The surface this nanobody covers on HipB, an HTH-type transcriptional regulator and antitoxin from Actinomycetes, runs from a strand at the very start of the chain onto a neighbouring helix that mixes acidic, polar and hydrophobic side chains.

The target sequence: MMHTARLRSPADIGTVLYEARVARGMSQVELAAQTDLPQSTISAVENGMSTIHLRRLLELARATGLTITASWEDDESADGEESADNAESAGATNQRGGDDATRG

The starting nanobody, numbered sequentially rather than by an antibody scheme: DVQLVESGGGLVQPGGSLRLSCAASGDTSNLYNIGWYRQAPGKQRELVATIYSRGLEVYADSVKGRFTISRDNAKNTVYLQMNSLRPEDTAVYYCNARVTVRIRVFREYWGQGTLVTVSS

Backbone model:
Amino acid sequence: MMHTARLRSPADIGTVLYEARVARGMSQVELAAQTDLPQSTISAVENGMSTIHLRRLLELARATGLTITASWEDDESADGEESADNAESAGATNQRGGDDATRG
Amino acid sequence: DVQLVESGGGLVQPGGSLRLSCAASGDTSNLYNIGWYRQAPGKQRELVATIYSRGLEVYADSVKGRFTISRDNAKNTVYLQMNSLRPEDTAVYYCNARVTVRIRVFREYWGQGTLVTVSS
């Protein structure tokens, strides 16, 4: 299932990146390994950290009526076997063990 | 805890419009996002639209341009304006909210659902 959002700020970009990562069942550590970026960089971007160039791009887009849109896929192929939300108290964000392919 | 009550469902002809409402009550101070899922007979529940506390709106691609989500903070109410309705929009629509418990940990709440039927 395809999702879409209009991006108006670095915070919007960070939120959409978070949702896209979770939709693929990836942790920040897994994404860091795949992209060769530090986990701290991924966390900062998801929290809306920006650069001057990105802010300028977004400002120019707003001023000109240019819209910036994200699209990402939610994984439907595994068919709703919900794994228990691994939401967690007390630091066991990780109930690891095997996981099944899940979607959020 | 948060309670969600939907209203506004009904029977409408193709091409018509409906407006769904979701009234939220209880402790909404840590609301992360609130929006709508739908489930058609024999199908999995799917996201329709959600709005984040910071104002970001996310839509299923299938409803973009036809549906608009909005929020009235004074009434603690989220609306889904559904225009240009099609038979494939027929489903039970559920209000859904995530409340932040701690970083990246959410408690999720669901309403009881409201039926939308698009049929000639």

Every structure and binding effect here is a computed prediction, with nothing measured.

At the outset, the binder's Tyr59 and Asp61 form backbone hydrogen bonds with the target's Thr4 and Met2. CDR2 lies along the helix, and CDR3 reaches the target's Tyr18, Glu19 and Glu46. Each mutant is made from, and compared with, the best design so far: the incumbent.

The first mutant pairs L56H in CDR2 with V105H in CDR3. Predicted outcome: a large loss of affinity. The binder's Leu56 rests against the target's Asp12 and Thr15, while Val105 has no steady partner. The mutant cannot be placed reliably, perhaps because a polar ring suits the leucine's site poorly.

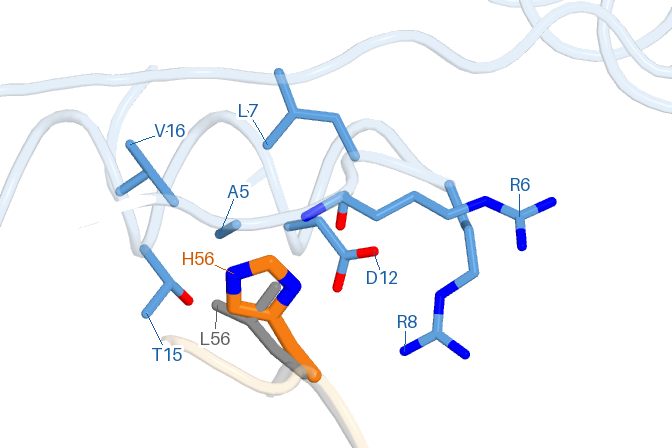
L56H overlaid on the incumbent's pose near target Asp12, Thr15 and Val16, with the old side chain gray, the new one orange and target residues blue. These views use one predicted model apiece and draw its polar contacts as dashes; the discussion ignores those that don't recur across predictions.

Where L56D and Y59V are made, predicted affinity falls steeply, and no dependable pose emerges. Aspartate would put a negative charge beside the target's Asp12. The binder's Tyr59 bonds to Thr4 through its backbone, which valine could in principle also do, but the two effects are not separated.

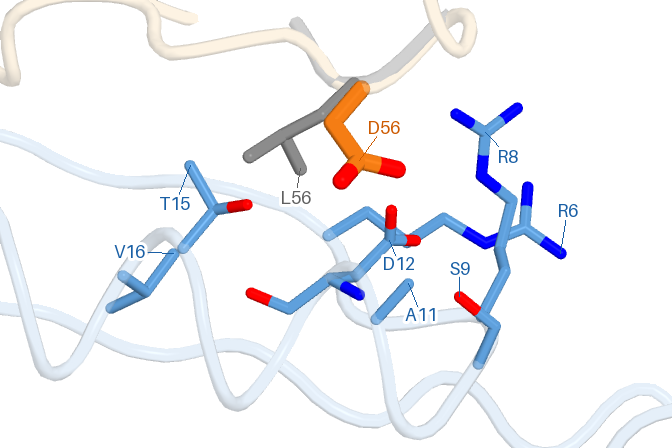
L56D overlaid on the incumbent's pose, near target Arg8, Asp12 and Thr15.

The binder with Y32V and G55K is a far weaker predicted hit, again without a trustworthy pose. Its Tyr32, in CDR1, only grazes the helix, whereas Gly55 makes a backbone hydrogen bond to the target's Arg8. Lysine might distort that turn or repel the arginine.

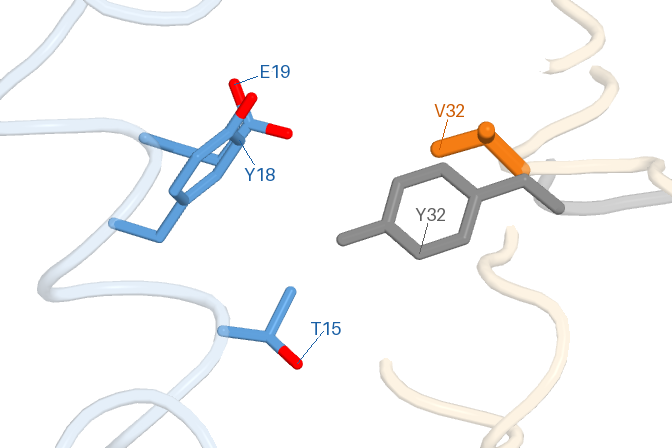
Y32V beside target Thr15, Tyr18 and Glu19.

For I103R, the forecast is a large loss of affinity. The binder's Ile103 has no steady target contact and the mutant has no reliable pose, so the contacts offer no explanation.

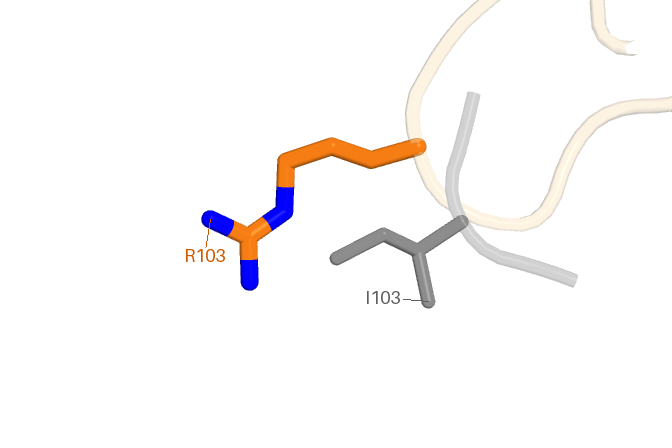
I103R overlaid on the incumbent's pose, with no target residue close enough to draw.

With R54V and R104H, predicted affinity climbs, and both replacements are kept. The binder's Val54 still leans on the target's Ala11 but loses the hydrogen bond to Thr15. His104 stays against the target's Tyr18, giving up both a salt bridge with Glu46 and an awkward closeness to the positive Arg21. Relief of that repulsion may help, though the pose also shifts, bringing the binder's Val58 against the target's His3.

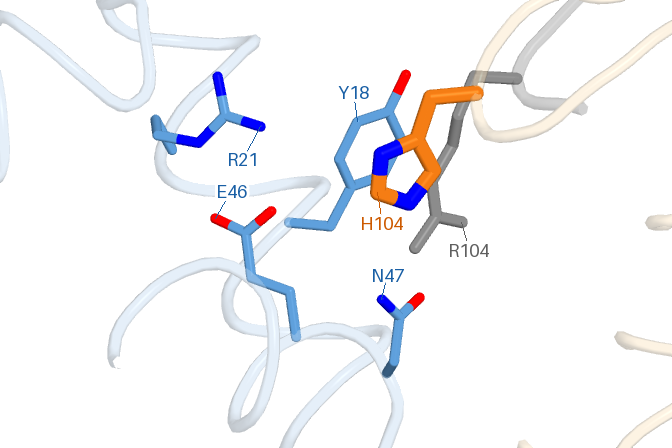
R104H among target Tyr18, Arg21, Glu46 and Asn47.

R102L with F106G makes a much weaker hit in the model. The binder's position 102 loses only a faint contact with the target's Asp99, but glycine removes the Phe106 ring from the target's Tyr18. That looks the likelier cost, even though the binder's Tyr32 settles against Tyr18 in the shifted pose.

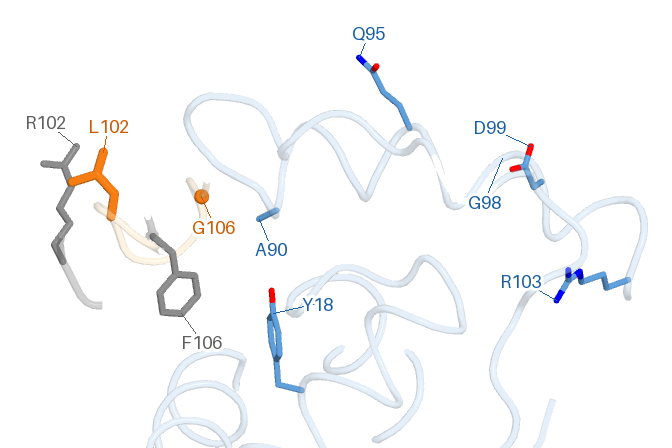
F106G and R102L, with target Tyr18 and Asp99.

Next is V101I. Predicted outcome: about the same affinity. The pose moves, but neither side chain holds a steady contact with the target, so the extra carbon seems to have little to do. The incumbent stays.

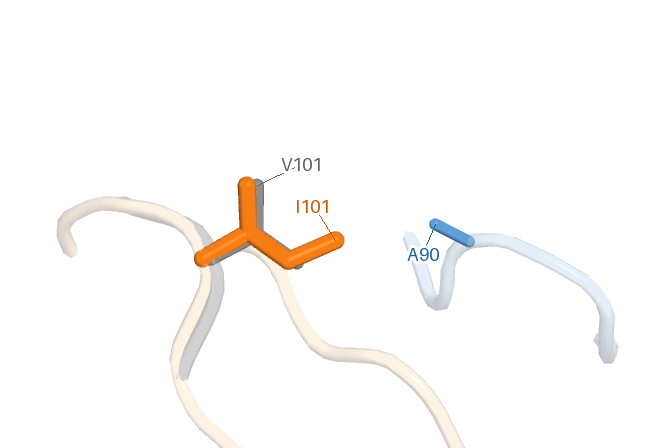
V101I near target Ala90, with the old binder laid onto the new pose.

Where E108K is made, modelled affinity rises, giving a new incumbent. The binder's Glu108 has no steady partner, and in the shifted pose Lys108 merely brushes the target's Ser83 and Ser89. Those contacts explain little, but this stretch of the target's tail is rich in acidic residues, so reversing the charge plausibly improves the general attraction.

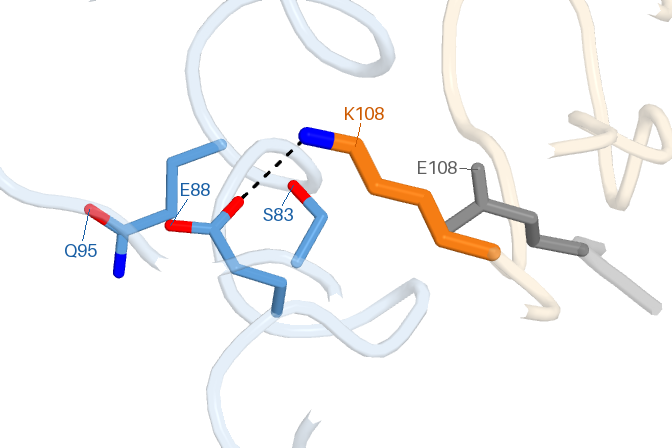
E108K with target Ser83, Glu88 and Gln95.

The binder with R102Y is predicted to be a comparable hit and is not carried forward. The pose shifts, but neither arginine nor tyrosine engages the target steadily at this point.

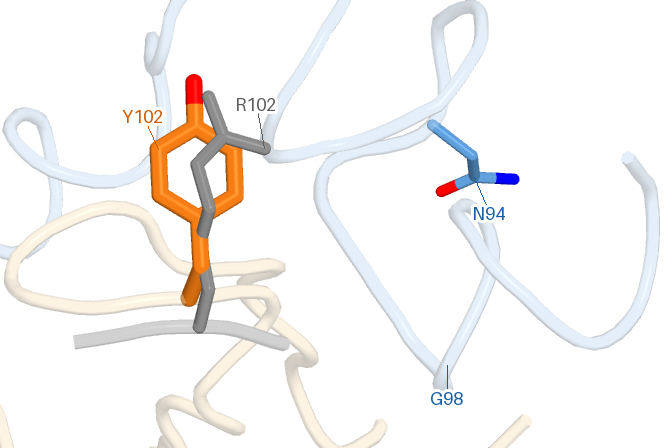
R102Y near target Asn94 and Gly98.

For H104I with F106W, the prediction is a loss of affinity. Both binder positions leave the target's Tyr18 as the pose shifts: Ile104 skims Asn94, and Trp106 lies against Asn94 and Arg96. Contacts with the tail appear to be a poor exchange for two rings on the helix's tyrosine.

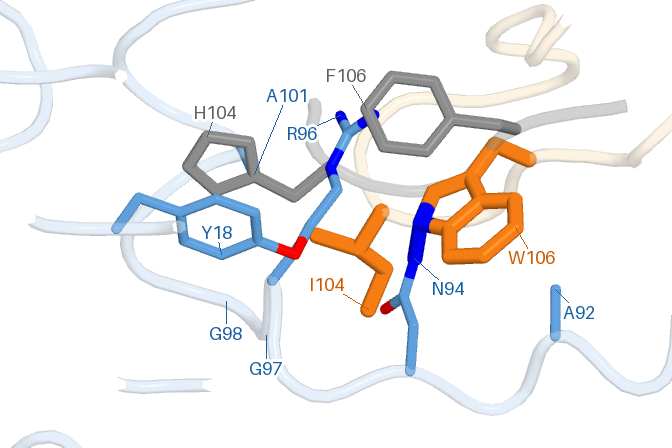
F106W and H104I, with target Tyr18, Asn94 and Arg96.

With V58F and R107L, expected affinity drops sharply and the pose becomes uncertain. The binder's Val58 fits against the target's His3 and Trp72, where phenylalanine may be too bulky. Arg107 only grazes the target's Ser89 and Ala90, though losing its charge near the acidic tail could also matter.

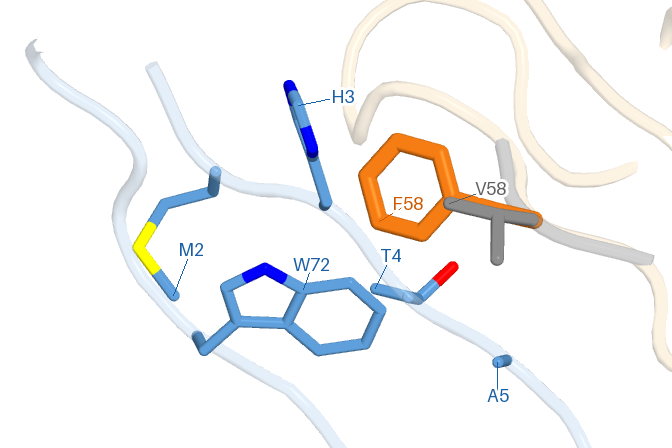
V58F overlaid on the incumbent's pose, near target His3 and Trp72.

Y52W with G55D gives a far weaker predicted hit, with no convincing placement. The binder's Tyr52 lies on the target's Thr15 and Glu19 and hydrogen-bonds to the latter; tryptophan is larger and lacks the hydroxyl. Gly55 now sits lightly against the target's Arg8 and Asp12, and an aspartate could repel Asp12.

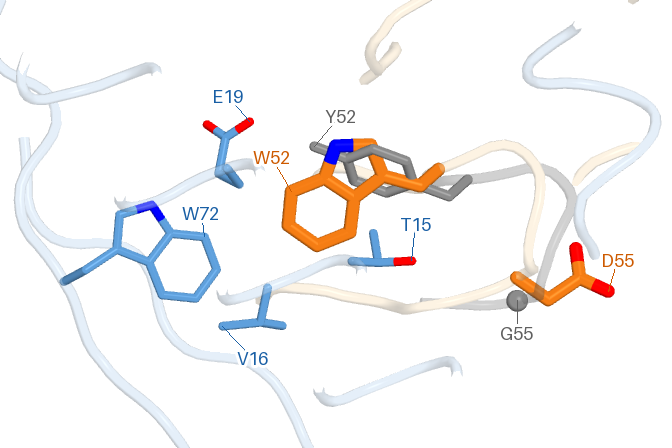
Y52W and G55D, with target Thr15, Val16 and Glu19.

Another mutant combines Y52G, G55I and F106L. Predicted outcome: a large loss of affinity. It removes the binder's rings from the target's Glu19 and Tyr18 and puts a branched side chain in the CDR2 turn. With no reliable pose, the blame cannot be divided.

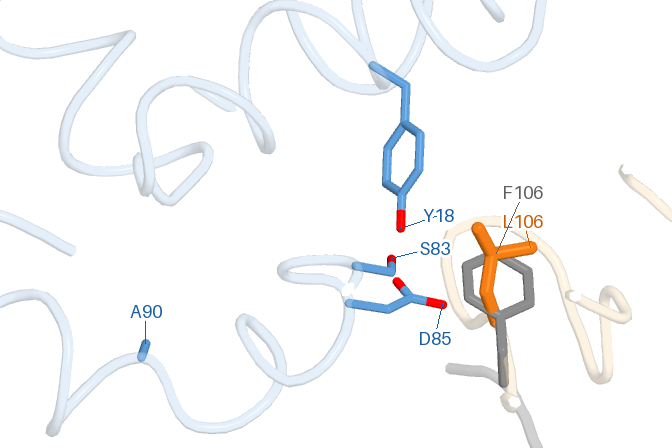
F106L with target Tyr18, Ser83 and Asp85.

Where S53D, V54H and I103R are made together, predicted affinity climbs, and all three join the incumbent. The binder's position 53 has no steady contact before or after. His54 keeps the contact with the target's Ala11, adds one with Thr15, and hydrogen-bonds to both Asp12 and Thr15. In the shifted pose, Arg103 turns a glancing contact with the target's Asn47 into a hydrogen bond. No single replacement can take the credit, and since I103R fared badly alone in the starting design, its effect seems to depend on context.

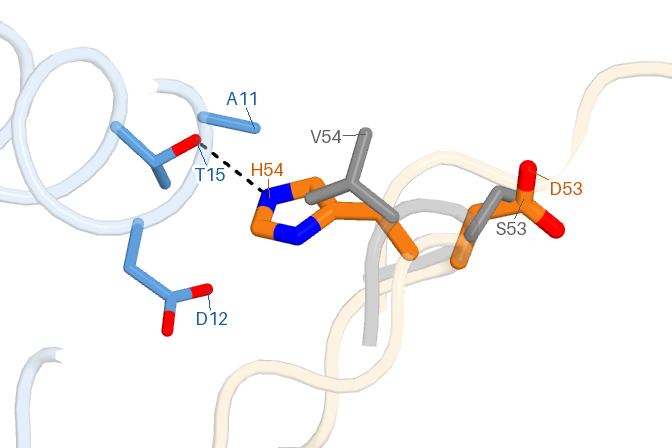
V54H and S53D, with target Ala11, Asp12 and Thr15.

The binder with L56R and R107P is a much weaker predicted hit that cannot be placed with confidence. Its Leu56 now nestles against the target's Asp12, Thr15 and Val16, a site that may not accommodate a long, charged side chain. Arg107 has no steady contact, but proline could bend CDR3.

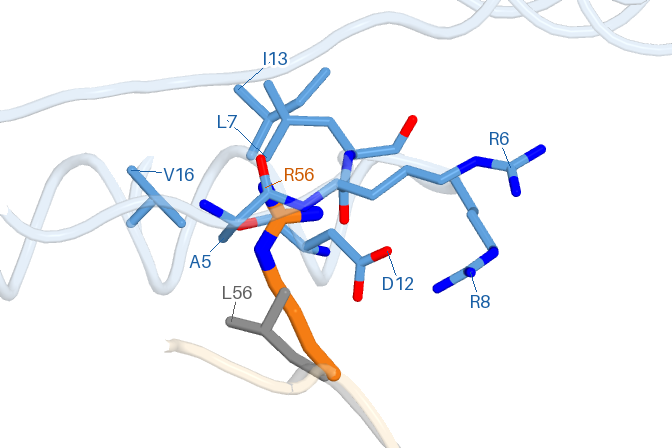
L56R overlaid on the incumbent's pose, near target Arg8, Asp12 and Val16.

For Y32I, H54E and F106T, the model predicts a large loss of affinity. The binder's Glu54 keeps only the hydrogen bond to the target's Thr15 and brings a like charge toward Asp12. Ile32 loses the tyrosine's light hold on the helix, and Thr106 and the unchanged His104 both come off the target's Tyr18. The shifted pose lets the binder's Tyr37 contact and hydrogen-bond to the target's Glu76, apparently too little compensation.

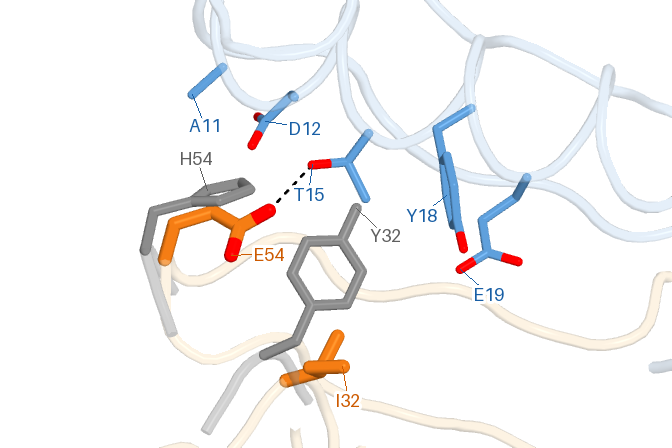
H54E and Y32I, with target Asp12, Thr15 and Tyr18.

With L56Y alone, predicted affinity plunges and no reliable pose remains. This isolates the binder's position 56. Histidine, aspartate and arginine also fared badly there, albeit alongside other replacements, suggesting that the site formed by the target's Asp12, Thr15 and Val16 prefers a compact, nonpolar side chain.

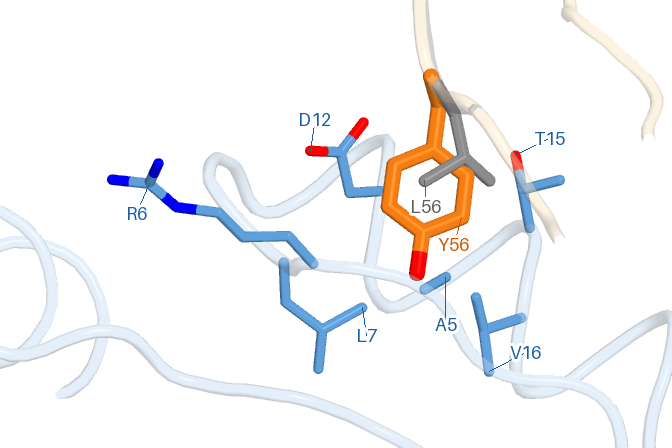
L56Y overlaid on the incumbent's pose, near target Asp12, Thr15 and Val16.

The best design overall carries S53D, R54H, I103R, R104H and E108K. It has a confidently modelled interface and is predicted to bind far better than the start.

Its sequence: DVQLVESGGGLVQPGGSLRLSCAASGDTSNLYNIGWYRQAPGKQRELVATIYDHGLEVYADSVKGRFTISRDNAKNTVYLQMNSLRPEDTAVYYCNARVTVRRHVFRKYWGQGTLVTVSS

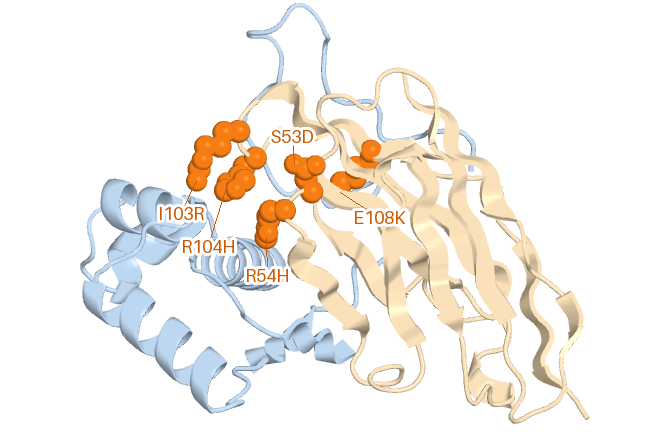
The whole final complex, with the target pale blue, the binder pale orange and side chains that differ from the start as orange spheres.

For this target, the predictions favor keeping the binder's Tyr59 and Asp61 backbone paired with the opening strand, and a small Val58 against the target's Trp72. Along the helix, they favor leucine at binder position 56, glycine at 55, and a histidine at 54 that can hydrogen-bond to the target's Asp12 and Thr15. The target's Glu19 takes a hydrogen bond from the binder's Tyr52 and a salt bridge from Arg98, while its Tyr18 is covered by the rings of His104 and Phe106. Leu56 has the most direct support; the rest come from combined replacements or the modelled contacts.

The predictions also favor lysine over glutamate at binder position 108, near the acidic tail, where the binder's Arg102 ends up in a salt bridge with the target's Glu88. They weigh against bulk or charge at 56, acidic side chains facing the target's Asp12, and any change that pulls CDR3 off Tyr18.